Our target is a type II toxin-antitoxin system HicB family antitoxin from an unclassified Frankia.

The target sequence: MTTTTRAVYRVNITRERDAWLADVPDVPGAHTFARSLSTLQRSVREVIALMTDRADDALDVFDLDVRYEIGDSSTAVTAARQARAEAERAEHASASAIRRAVARLPTSLSVRDIAELLGISHQRVSQVRAEINKSGRAIDDGPIPASG

The starting binder, a 93-residue miniprotein: GLEVGENSVRIEARGLEDFFEAQRAAAGVMRRTSAPYIEARAVVEYPDGRRERRRIEVPRENKGELFDYLLDLFRNPDFRVVLLEIRFLEEPQ

Nothing here is measured: every structure and every effect on binding comes from a computer prediction.

## Round 1: Phe19Tyr

We begin in the binder's first helix with Phe19Tyr, and the predicted consequence is much stronger binding. Phenylalanine has no steady contact with the target here. Tyrosine packs against His31, on a target strand, and hydrogen-bonds to it. The added hydroxyl probably gives the ring a way to anchor itself to the histidine.

Elsewhere, binder Arg31 now packs on target Leu50, and binder Phe67 gains a backbone hydrogen bond with target His31. Tyr19 becomes part of the parent sequence, the best design so far, against which we judge the next mutation.

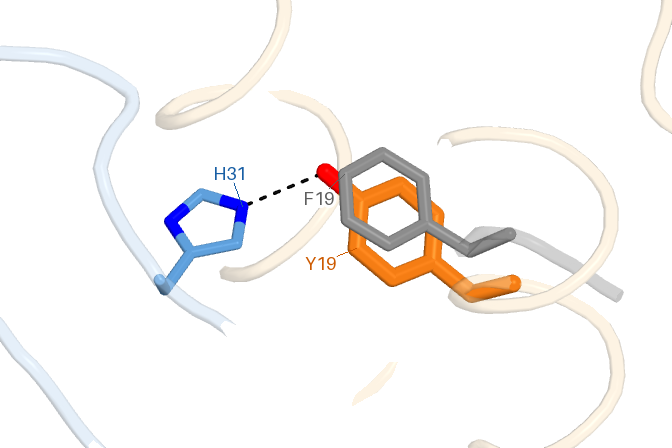
Phe19Tyr beside target His31, with the old side chain in gray, the new one in orange and the target in blue. Each close-up shows one of several predicted models, with close polar atoms joined by dashes; the text follows the consensus of the predictions, so the two can differ.

## Round 2: Gln23Lys

One turn along the same helix comes Gln23Lys, and this binder is likely tighter than the parent sequence. Glutamine hydrogen-bonds to the backbone of target His31. Lysine keeps that bond, reaches the backbone of target Gly29, and both packs against and hydrogen-bonds to the His31 side chain. Its long, flexible chain seems to deliver an amino group to a spot rich in acceptors. We carry Lys23 forward.

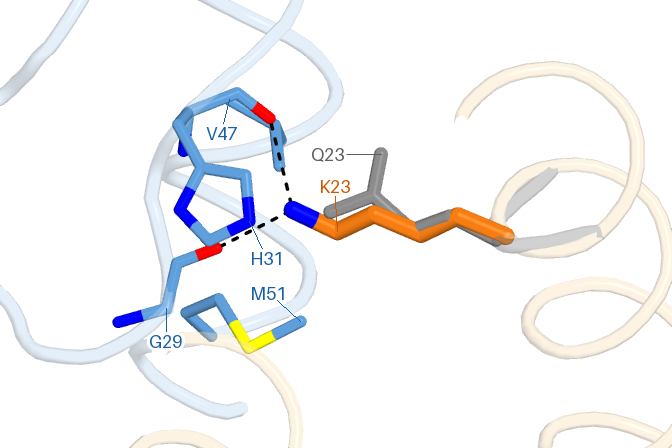
Gln23Lys with target Gly29, His31, Val47 and Met51.

## Round 3: Arg75Leu

Now we assess Arg75Leu in the second helix, and the binder is predicted to underperform the parent sequence. Arginine forms a salt bridge with Glu16, on a target strand. Leucine, shorter and uncharged, finds no lasting contact. We have apparently given up a charge pair and received no packing in return, so Arg75 stays.

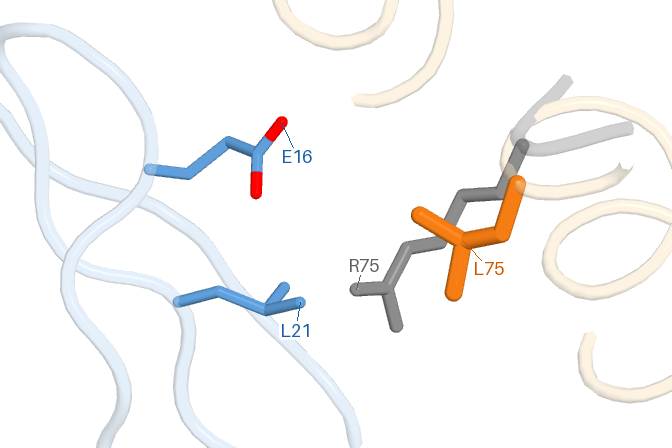
Arg75Leu with target Glu16 and Leu21.

## Round 4: Phe20Leu

Back in the first helix we have Phe20Leu, and predicted affinity for the target falls sharply. Phenylalanine lies across the target's strand residues Leu21, His31, Thr32 and Phe33. Leucine holds on to Thr32 and Phe33 but loses Leu21 and His31, and binder Phe67 loses its backbone hydrogen bond with His31. Being hydrophobic does not appear to be enough; this surface seems to need the reach of a broad, flat ring. We keep Phe20.

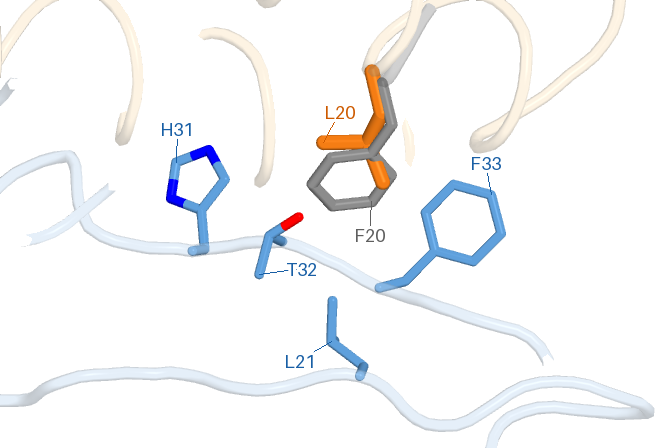
Phe20Leu with target Leu21, His31, Thr32 and Phe33.

## Round 5: Arg31Trp

Of the two, the parent sequence and the Arg31Trp variant, the better predicted binder is the parent, by a wide margin. This first-helix arginine packs on target Leu50 and Asp56 and forms a salt bridge with the aspartate. Tryptophan preserves the packing but cannot supply the charge.

The packing of binder Ala27 on target Leu50 also disappears, as does the hydrogen bond from binder Asp68 to target His31. So the bulky ring may disturb the fit as well as remove a polar link. Arg31 remains.

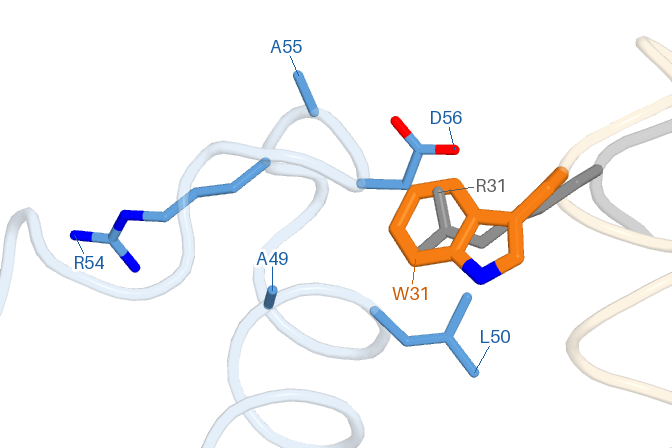
Arg31Trp with target Ala49, Leu50, Arg54, Ala55 and Asp56.

## Round 6: Lys23Arg

With Lys23Arg, again in the first helix, the expected consequence is weaker binding. Arginine has the same charge, still hydrogen-bonds to the backbones of target Gly29 and His31, and still packs on the histidine. What goes missing is the hydrogen bond to the His31 side chain. Perhaps the wide, planar guanidinium cannot meet all these partners the way a compact amino group does. We stay with lysine.

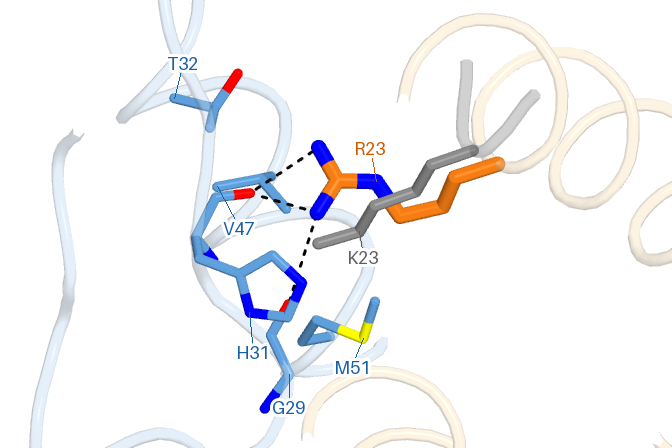
Lys23Arg with target Gly29, His31, Thr32, Val47 and Met51.

## Round 7: Lys23Thr

At the same position, Lys23Thr gives a binder that is likely looser than the parent sequence. The contacts with target Gly29 and His31 are gone, and binder Ala27 no longer packs on target Leu50. Threonine can form hydrogen bonds, but it is presumably too short to make them here. Of the side chains tried at this position, only lysine bonds to both the target backbone and the histidine ring, and we retain it.

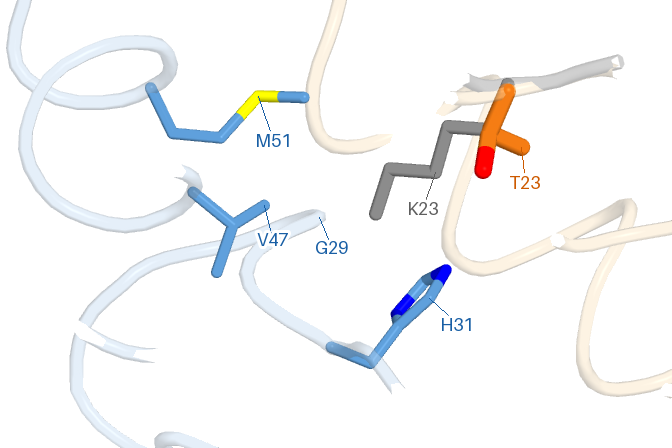
Lys23Thr with target Gly29, His31, Val47 and Met51.

## Round 8: Gly64Ala

When we assess Gly64Ala in the second helix, the binder falls far short of the parent sequence in the prediction. Glycine makes a backbone-to-backbone hydrogen bond with Gly29, in a target loop. With alanine, the complex cannot be modelled with confidence, so we cannot say which contacts survive. A reasonable guess is that the backbones come too close to admit even a methyl group. Gly64 stays.

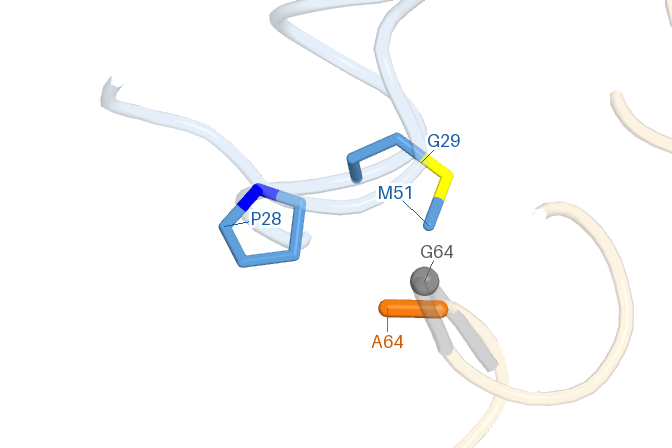
Gly64Ala with target Pro28, Gly29 and Met51.

## Round 9: Ala27Gly

Next is Ala27Gly in the first helix, and predicted affinity improves. Alanine packs on Leu50 in the target's helix, whereas glycine only grazes it. That local change does not explain the gain, and glycine usually costs a helix some stability.

The clue may lie nearby, where binder Arg24 gains a salt bridge with target Glu46. Removing the methyl group possibly lets the two helices settle into a position that allows this pairing. Gly27 joins Tyr19 and Lys23 in the parent sequence.

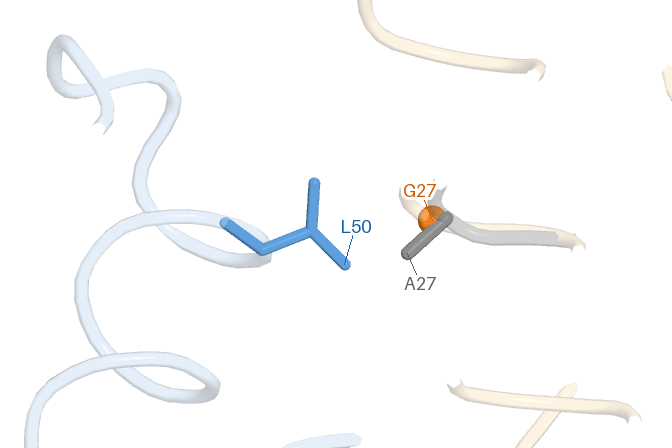
Ala27Gly next to target Leu50.

## Round 10: Arg75Glu

Between the parent sequence and the Arg75Glu variant, the prediction strongly favors the parent. This mutation reverses the second-helix charge that pairs with target Glu16. The variant has no reliable modelled arrangement, so repulsion between the glutamates is only an inference. Still, it fits round 3: removing the positive charge is unfavorable, and reversing it is more so. We keep Arg75.

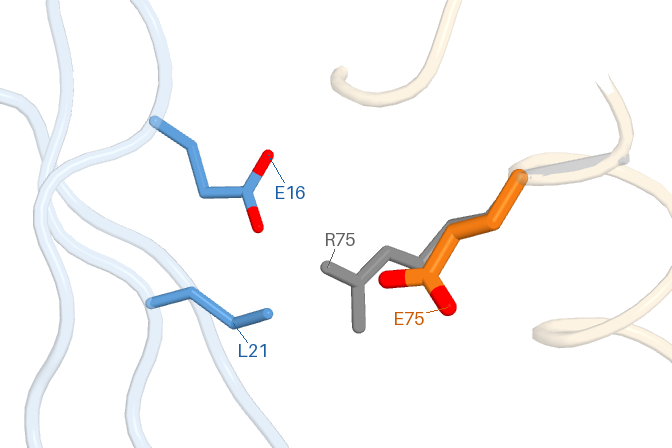
Arg75Glu, with the variant laid onto the earlier design's pose, beside target Glu16 and Leu21.

## Round 11: Phe20Leu with Gly27 in place

Phe20Leu returns on the updated parent sequence, and the computed consequence is weakened binding, though by less than before. Leucine again touches target Thr32 and Phe33 while missing Leu21 and His31. Binder Lys23 also stops packing on target His31.

This time binder Leu16 picks up packing on target Phe33, which may soften the loss. The direction is the same in both backgrounds, and Phe20 remains.

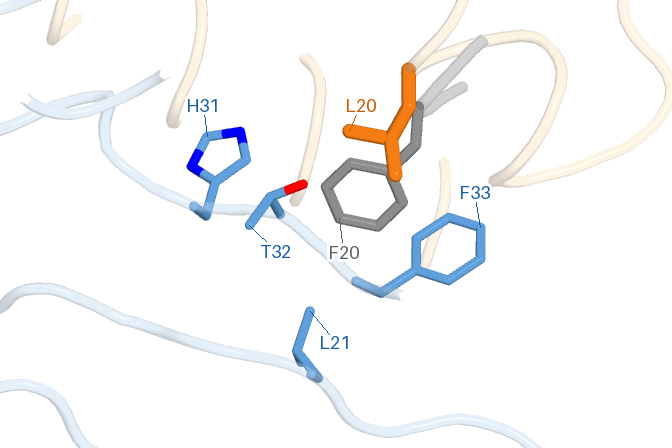
Phe20Leu in the Gly27 background, with target Leu21, His31, Thr32 and Phe33.

## Round 12: Arg31Met

With Arg31Met in the first helix, we likely have a looser binder than the parent sequence. In the current parent, arginine packs on target Leu50 and Asp56, and its polar link is now a hydrogen bond to the backbone of target Arg54. Methionine retains only the packing on Asp56.

Taken with the tryptophan result, this suggests that the position needs both a long stem to lie on Leu50 and a polar tip to engage the target loop beyond. Arginine supplies both, and it stays.

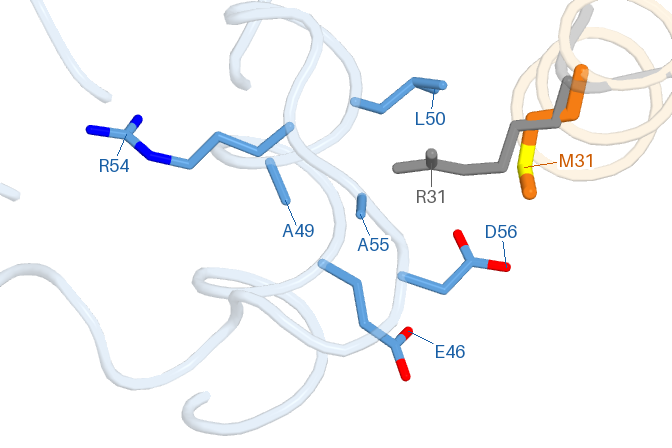
Arg31Met with target Glu46, Ala49, Leu50, Arg54, Ala55 and Asp56.

## Round 13: Glu91Ser

We assess Glu91Ser, in a loop near the binder's C-terminus, and it is predicted to perform about like the parent sequence. Neither glutamate nor serine is in steady contact with the target, which probably explains why losing the charge matters so little. The mutation is not carried forward.

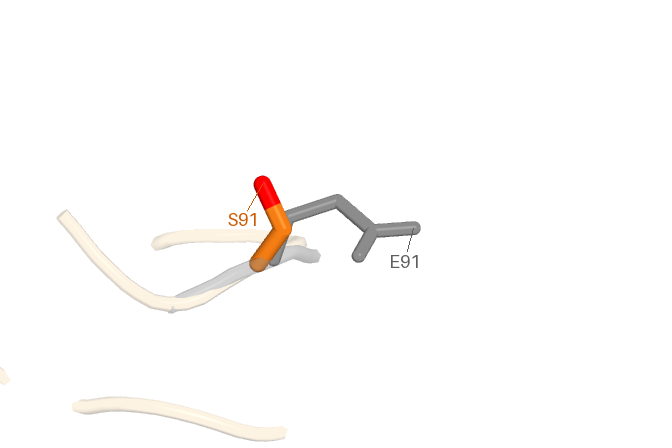
Glu91Ser, with no target residue close enough to be drawn.

## Round 14: Lys63Phe

For Lys63Phe, in the second helix, modelled affinity worsens. Lysine packs on target Met51 and forms a salt bridge with target Asp53. Phenylalanine keeps the packing alone. Binder Met30 gains contact with target Leu50, but the salt bridge between binder Arg24 and target Glu46 is lost. The extra hydrophobic contact seemingly fails to pay for the missing charge pairs, so we keep Lys63.

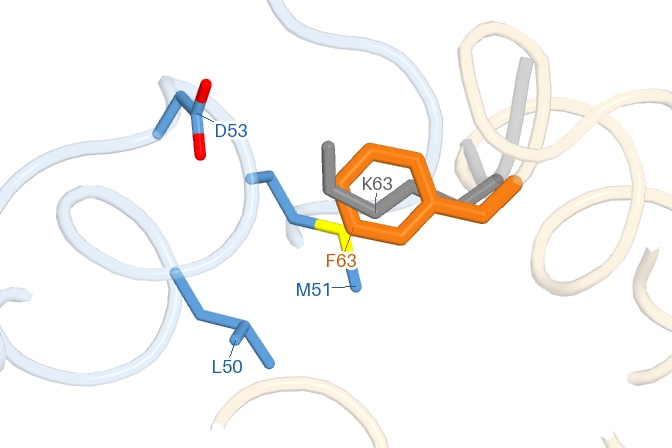
Lys63Phe with target Leu50, Met51 and Asp53.

## Round 15: Leu71Glu

Of the parent sequence and the Leu71Glu variant, the parent is expected to be much the better binder. This second-helix leucine packs against target His31. With glutamate, the prediction does not settle on a trustworthy complex, so its contacts are unknown. Plausibly, a carboxylate is costly to bury in a spot that suits a nonpolar side chain. Leu71 remains.

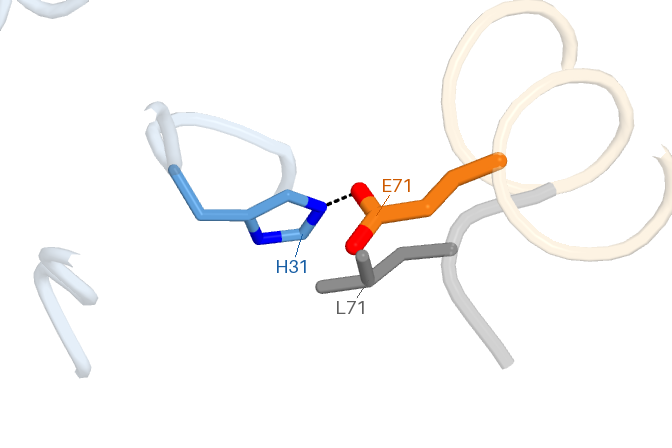
Leu71Glu beside target His31.

## Round 16: Phe20Tyr

For Phe20Tyr in the first helix, the predicted consequence is that binding is roughly preserved. Tyrosine packs on target His31, Thr32 and Phe33, losing only Leu21, and its hydroxyl makes no new bond to the target. Compare leucine, which loses His31 as well and does worse. The aromatic ring and its reach to His31 therefore seem to matter more than the Leu21 contact. With no clear gain, we keep phenylalanine.

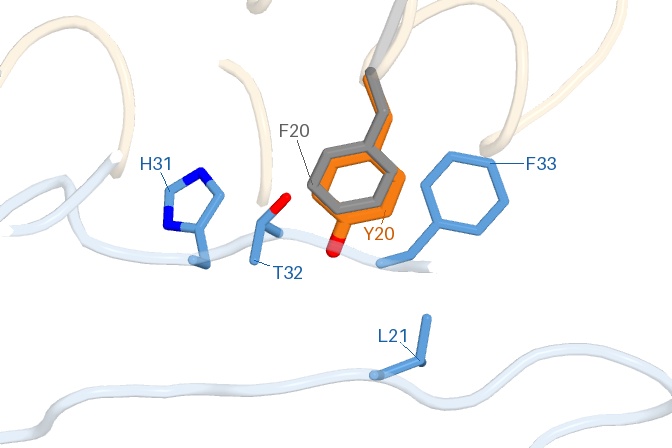
Phe20Tyr with target Leu21, His31, Thr32 and Phe33.

## The resulting design

The best design overall is Phe19Tyr/Gln23Lys/Ala27Gly. It is predicted to bind far better than the starting binder, and its interface is modelled with confidence.

Its sequence: GLEVGENSVRIEARGLEDYFEAKRAAGGVMRRTSAPYIEARAVVEYPDGRRERRRIEVPRENKGELFDYLLDLFRNPDFRVVLLEIRFLEEPQ

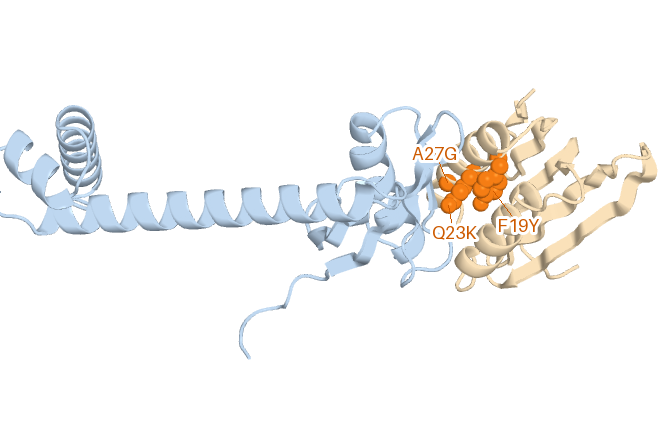
The whole final complex, with the target in pale blue, the binder in pale orange and the side chains that differ from the start as orange spheres.

## What this target wants

The predictions favor a binder that surrounds target His31. From the binder's first helix, that means tyrosine at 19 to pack and hydrogen-bond, an aromatic ring at 20 to lie across the strand residues, and lysine at 23 to reach both backbone and histidine ring. From the second helix, it means nonpolar Leu71, along with hydrogen bonds from Phe67 and Asp68, which we have not varied.

They also favor glycine where the chains appear to come close: binder position 64 against the target's Gly29 loop, and position 27 against target Leu50. Around this core, they favor long, positive side chains. Binder Arg75 pairs with target Glu16, Lys63 with target Asp53, and Arg24, itself not varied, with target Glu46, while binder Arg31 spans target Leu50 and the following loop.

What the predictions discourage is leucine at binder position 20, arginine or threonine at 23, and hydrophobic replacements at 31, 63 or 75. Above all, avoid a negative charge at 71 or 75, or even a methyl group at 64.